Student: A leucine sits among glutamates on a helix of our target, a NERD domain-containing protein from Pontibacillus. How does the starting nanobody meet that site?

The target sequence is: MNSLTDNIKNWAKDTAGKVKQRLEEHAAYSKMKVEEVAEMVLNHESTEHKRHEYVGVVLHDYHLRLGDTDLLLETKGDKDLYILECKVIQRGHLIGEFQSWDKRKNVLDSMRVPAFIKERD

The starting nanobody is: EVQLVESGGGVVQPGGSLRLSCAASGFTIRRKIMYWYRQAAGIERELIASIAPGGSTNYVDSVKGRFTISRDNSENTMYLQMNSLRAEDTGLYYCATLGLSDYIFRTVWGQGTLVTVSS

The predicted pose of the binder on its target:
Amino acid sequence: MNSLTDNIKNWAKDTAGKVKQRLEEHAAYSKMKVEEVAEMVLNHESTEHKRHEYVGVVLHDYHLRLGDTDLLLETKGDKDLYILECKVIQRGHLIGEFQSWDKRKNVLDSMRVPAFIKERD
Amino acid sequence: EVQLVESGGGVVQPGGSLRLSCAASGFTIRRKIMYWYRQAAGIERELIASIAPGGSTNYVDSVKGRFTISRDNSENTMYLQMNSLRAEDTGLYYCATLGLSDYIFRTVWGQGTLVTVSS
């Protein structure tokens, strides 16, 4: 009957849906430098903080929840806080990551964040 | 250059009041937690008060109810109002914040302002 025509229509709808999803993803995210994310986390009043000491190494873990997004920061040291790792997790999905020891993951030193995070005053 | 400059210290009798100021230059305090520390002779600096960008404040028990931390972002200045001063409040008072350079956060200190509470 019109089975070929229906397949063409379904293909077009599926393709348009994929393009729309792509555009919505670009509008929903921005980029921030890892240092900007870390500064926001370290200065936010709601940030939870735990200090850990392991065999001569001091680590600090910070967690900030904003809306549906979790920002995780890990630093080394007490007097100087060296950024080791930073993660942006939205609704349980890792969307941005920086790791100071992984040269491939930190080439751009930028992190993808939900757009509302960068638009904060 | 990033700087913090404290002022307003002086000699005051027990029960008196002083207002300390911390003027920042080279950066804005708007998005930073700002801190007051004090140091009595022979003792390590102790944190006594903090104020977050959203206005939330924290105090150590020994100053609660007597000291009030505040900020004025338009003047880029933080304050510490000190009331009902006691001899044990004598010391050098520092403001502080975390500074950022090349993936490292480091405490930025002022030079300090001296508060002496004596009869």

Tutor: All structures and binding effects here are computed predictions, not measurements. Numbering runs sequentially along each chain, without an antibody scheme. That leucine is target L42, and binder F105 in CDR3 rests against it. F105 and its neighbor Y103 bridge the helix and a target strand, pairing their backbones with that strand's L81 and I83. CDR1 reaches target N43 and D121, while CDR2 lies against target E45.

Student: What happens in the first step, R30K with R106S?

Tutor: The prediction is essentially unchanged, so the starting design stays. Binder K30 only grazes target D121, where arginine made a salt bridge, and S106 replaces a salt bridge to target D80 with a hydrogen bond. Neither bridge seems essential here.

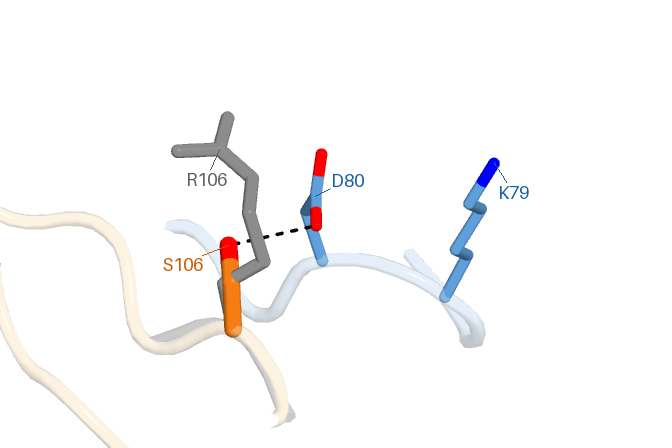
R106S is shown with the old side chain in gray, the new one in orange, and target K79 and D80 in blue. Throughout, dashed lines are the polar contacts of just the one model drawn; the text follows the consensus of the predictions, so the two can differ.

Student: What about I33L with T107I?

Tutor: The modelled interface deteriorates sharply. Binder I33 lay against target N43 and hydrogen-bonded to it through the backbone, while T107 had no stable contact. The variant cannot be placed reliably, so neither mutation can be singled out.

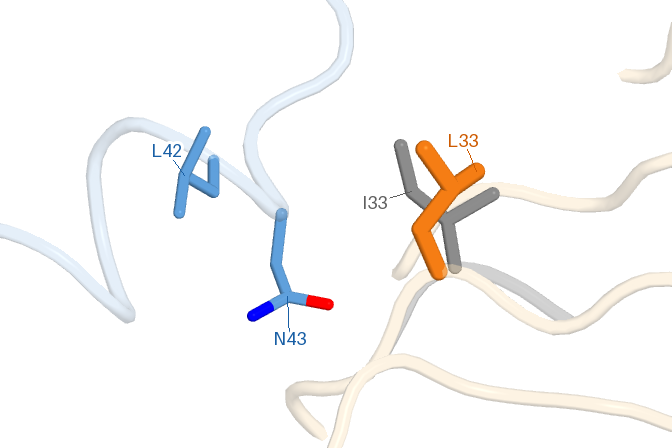
I33L appears beside target L42 and N43.

Student: And F105Y alone?

Tutor: It is strongly disfavored by the calculation. The phenylalanine nestled among target A38, E39, L42, L81 and I83, and with tyrosine no dependable binding arrangement emerges. The added hydroxyl probably lacks room or a hydrogen-bond partner in this largely nonpolar pocket.

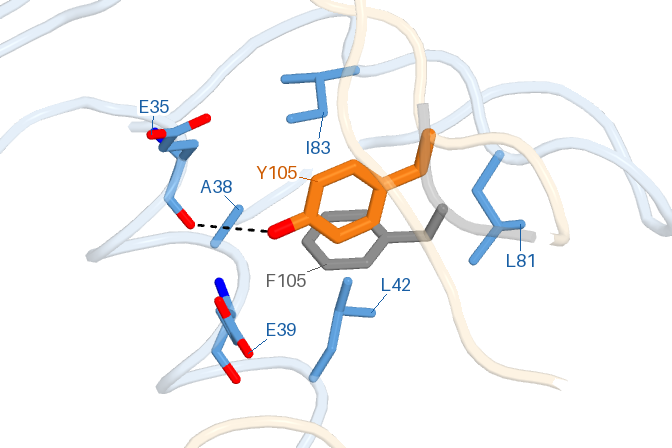
F105Y is drawn among target E35, A38, E39, L42, L81 and I83.

Student: How do S101R and T107L fare?

Tutor: They come out ahead in the prediction, giving a new best design so far. The contacts don't explain it: binder S101 only brushed target E35, and neither new side chain holds a steady contact. A positive charge near the acidic helix might help, but the two mutations are not separated.

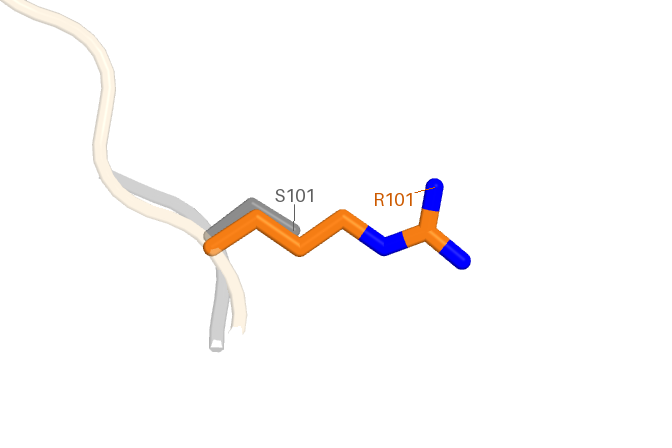
S101R is shown with no target residue near enough to draw.

Student: On that design, what does A52R do?

Tutor: The modelled interface improves, and the mutation is carried forward. Alanine simply touched target E45. Arginine keeps that contact and hydrogen-bonds to the backbone of target H44, while binder S56 gains a hydrogen bond to E45. A long, positively charged donor plausibly suits a loop offering backbone carbonyls and an acidic side chain.

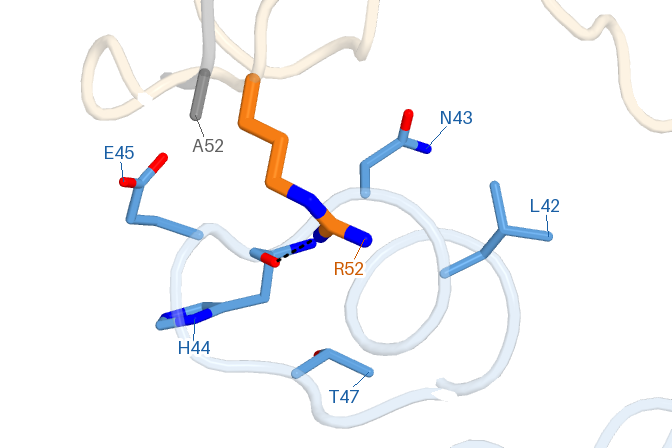
A52R is seen with target L42, N43, H44, E45 and T47.

Student: What about L98D with F105L?

Tutor: By the model, this variant is far less likely to bind. Binder L98 and F105 both touched target L42, and without them the placement becomes uncertain. Aspartate brings charge to a greasy patch, and leucine may underfill the phenylalanine's pocket. Either could be responsible.

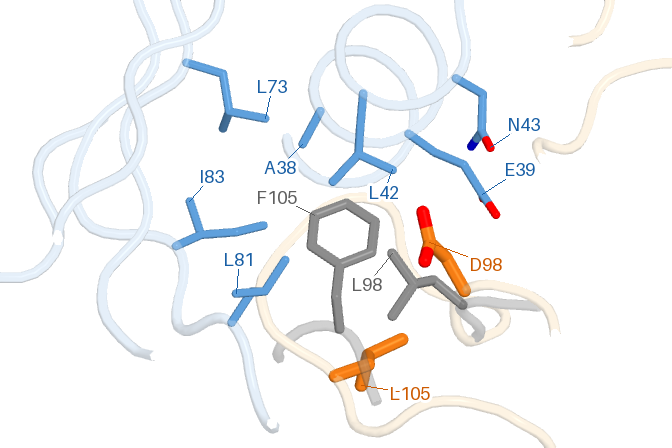
F105L and L98D are laid onto the earlier design's pose, near target A38, E39, L42, L81 and I83.

Student: And G55N with L100F?

Tutor: That pair falls far behind in the prediction. Binder G55 loses its backbone hydrogen bond to target E45, as do its neighbors G54 and S56. Binder F100 retains leucine's contacts with target E35 and I83, but not E39. Glycine may permit the turn that cradles E45, though this step doesn't isolate it.

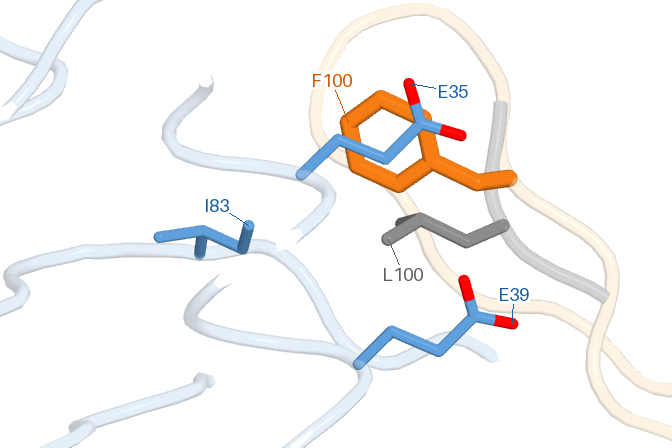
L100F is shown beside target E35, E39 and I83.

Student: What comes of T28S with R101E?

Tutor: It is markedly inferior by the score. Binder position 28 has no stable contact either way, and E101 loses arginine's faint touch on target E35. Nearby, binder L100 lets go of target E39 and I83. Repulsion from the acidic helix is a reasonable guess, consistent with the earlier step containing S101R.

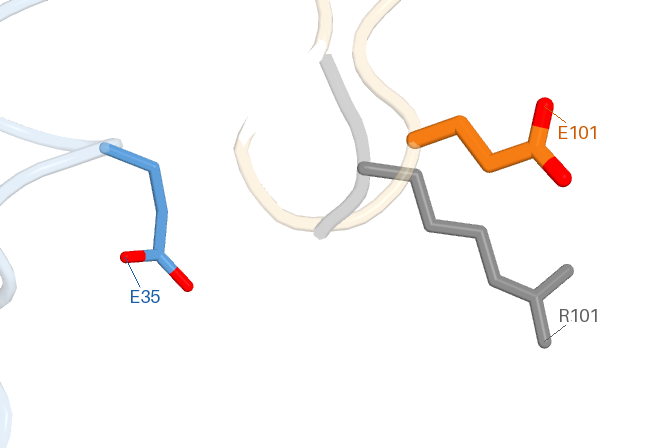
R101E appears with target E35.

Student: How about R31N with R106N?

Tutor: The calculation heavily disfavors them. These binder arginines formed salt bridges with target D121 and D80, respectively, and the variant has no trustworthy docking position. Losing two positive charges against acidic partners may be too costly, though neither is shown to be necessary alone.

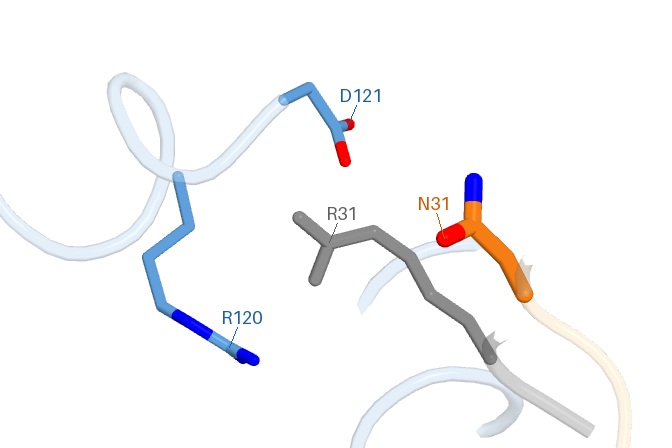
R31N is drawn near target R120 and D121.

Student: What do I33H and I104W do?

Tutor: They make the modelled interface deteriorate badly. Binder I33 met target N43, and I104 lay along the target strand at D80 and Y82. The complex is no longer predicted with confidence. The larger rings may fit poorly at either position.

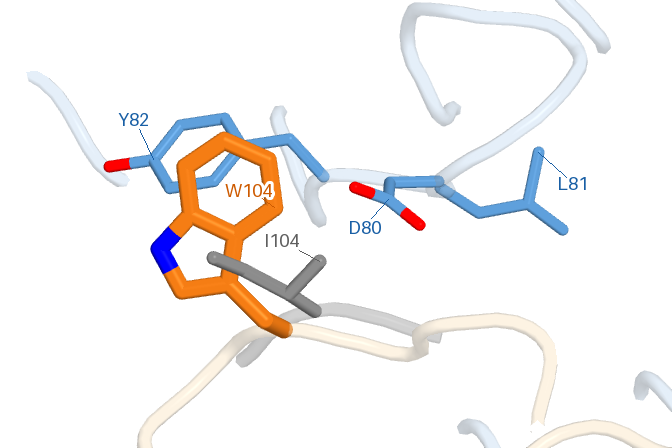
I104W is shown with target D80, L81 and Y82.

Student: And I33N with R52Y?

Tutor: This variant comes out far behind the best design so far. Binder N33 keeps the contacts with target N43 and adds a hydrogen bond to the backbone of L42. Binder Y52 still touches target E45 but lacks arginine's bond to H44, and binder G54 loses its bond to E45. A looser hold on that loop may outweigh the addition.

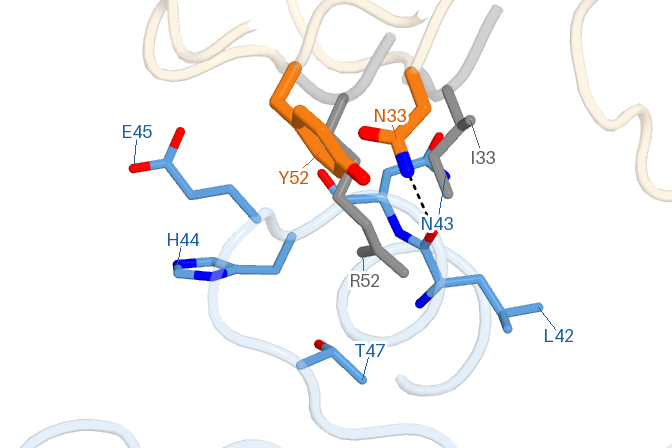
I33N and R52Y appear with target L42, N43, H44, E45 and T47.

Student: What about R31E with L98Y?

Tutor: The pair is favored by the calculation, and both mutations are kept. Where binder L98 touched target L42, tyrosine also reaches K79 and L81 and hydrogen-bonds to the K79 backbone. Binder R45 and L107 gain contacts with K79 too. Binder E31 gives up the salt bridge to target D121 and merely skims N43. Tyrosine, with a ring for packing and a polar tip, looks the likelier contributor, but it isn't tested alone.

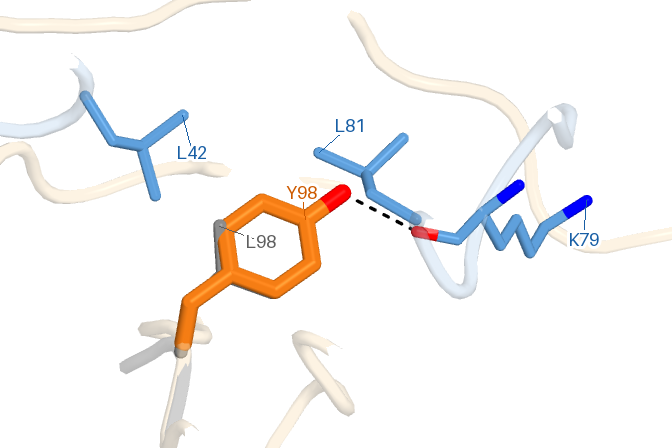
L98Y is drawn beside target L42, K79 and L81.

Student: From there, how do Y98P and L107A fare?

Tutor: Binding becomes much less likely, by the model. Both original binder residues leaned on target K79, with Y98 also covering L42 and L81, and no convincing complex remains. Both replacements have less reach, and proline may also distort the base of CDR3.

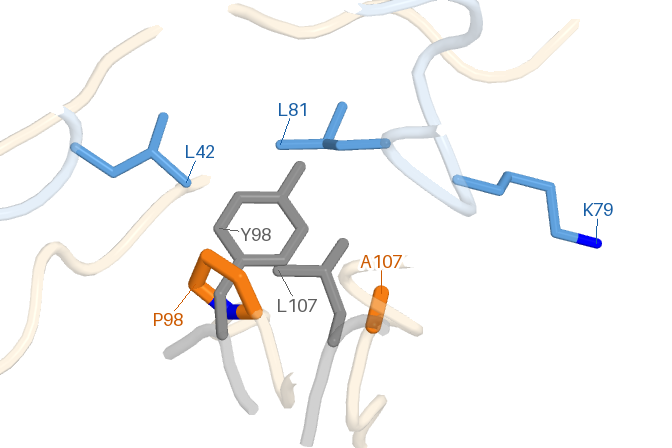
Y98P and L107A are shown with target L42, K79 and L81.

Student: And I33Y with P53N?

Tutor: The result is inferior by the score. Binder Y33 preserves the contacts with target N43, while N53 adds hydrogen bonds to the target backbone at N43 and E45. However, binder R45 loses its bond to target K79, and Y98 no longer packs against that lysine. Gains on one side of the site may cost contacts on the other.

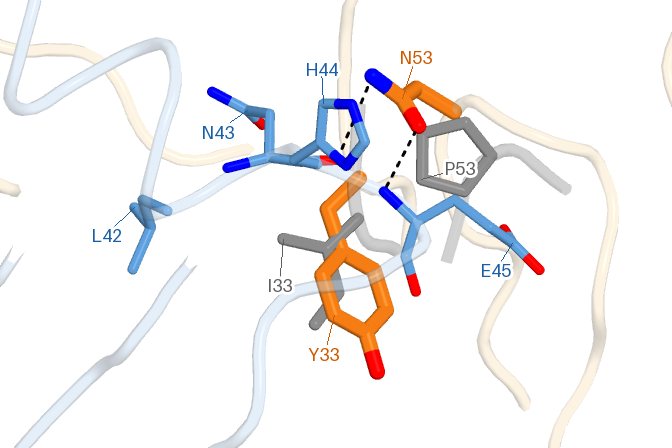
P53N and I33Y are seen near target L42, N43, H44 and E45.

Student: What does G54Y do alone?

Tutor: The modelled interface deteriorates. Tyrosine keeps glycine's backbone hydrogen bond to target E45 and adds packing there, yet binder R45, Y98 and L107 each lose a contact with target K79. The extra bulk may tilt the nanobody away from that lysine.

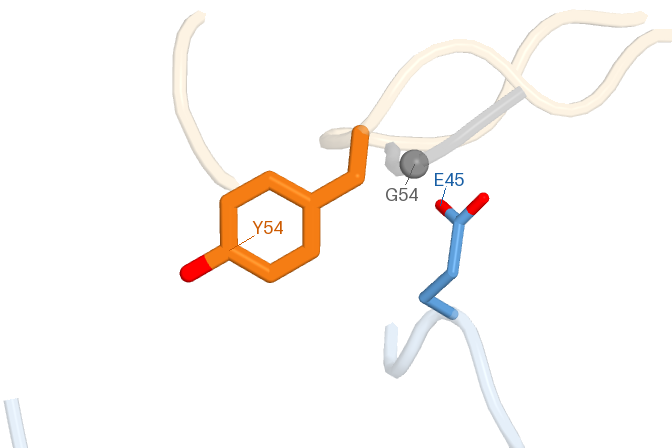
G54Y appears next to target E45.

Student: How about G54N with Y98V?

Tutor: They are strongly disfavored by the calculation. Binder G54 bonded to target E45, and Y98 spanned target L42, K79 and L81, whereas the variant's position is unresolved. Valine lacks tyrosine's reach and hydroxyl, though losing the glycine may also matter.

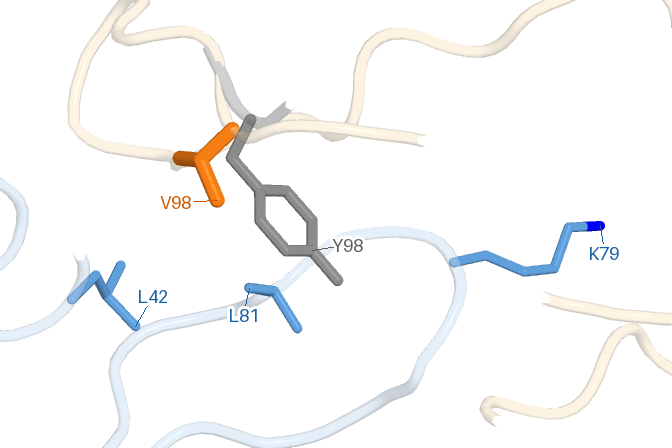
Y98V is drawn with target L42, K79 and L81.

Student: And R52A with L107P?

Tutor: The prediction puts them far behind. Binder R52 bonded to the target backbone at L42 and H44 and lay against E45 and T47, while binder L107 touched target K79. No reliable arrangement survives. Alanine undoes an earlier gain, and proline may additionally strain CDR3.

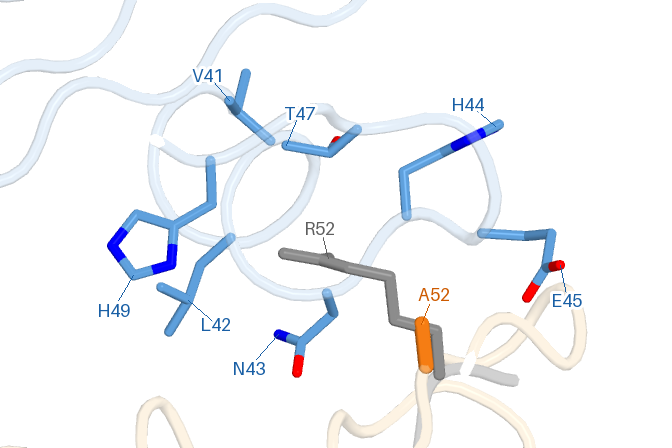
R52A is laid onto the earlier design's pose, near target L42, H44, E45 and T47.

Student: Which design is best overall?

Tutor: The one carrying R31E, A52R, L98Y, S101R and T107L. It is far superior to the start by the score, and its interface is confidently predicted.

Its sequence is: EVQLVESGGGVVQPGGSLRLSCAASGFTIREKIMYWYRQAAGIERELIASIRPGGSTNYVDSVKGRFTISRDNSENTMYLQMNSLRAEDTGLYYCATYGLRDYIFRLVWGQGTLVTVSS

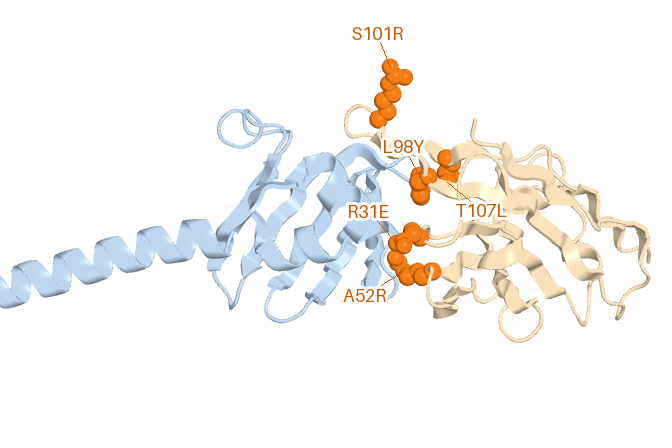
The whole final complex is shown with the target in pale blue, the binder in pale orange, and side chains that differ from the start as orange spheres.

Student: So what does this target want from a binder?

Tutor: The predictions favor an aromatic CDR3 across the target's helix and strand. Binder Y103 and F105 pair with the strand backbone, and position 105 prefers phenylalanine, where even an added hydroxyl is costly. Tyrosine at binder position 98 extends that patch from target L42 to K79, with binder L107 alongside.

In CDR2, they favor arginine at 52 to reach the target loop's backbone, and small residues at 54 to 56 to hydrogen-bond with target E45. More tentatively, they favor keeping binder I33 and R101, since those positions only change in paired mutations.

They argue against bulk at binder position 54 and, with the same caution about pairs, against acidic residues at 98 or 101 and proline at 98 or 107. Extra contacts around target E45 appear to be a poor trade when they loosen the modelled hold on target K79.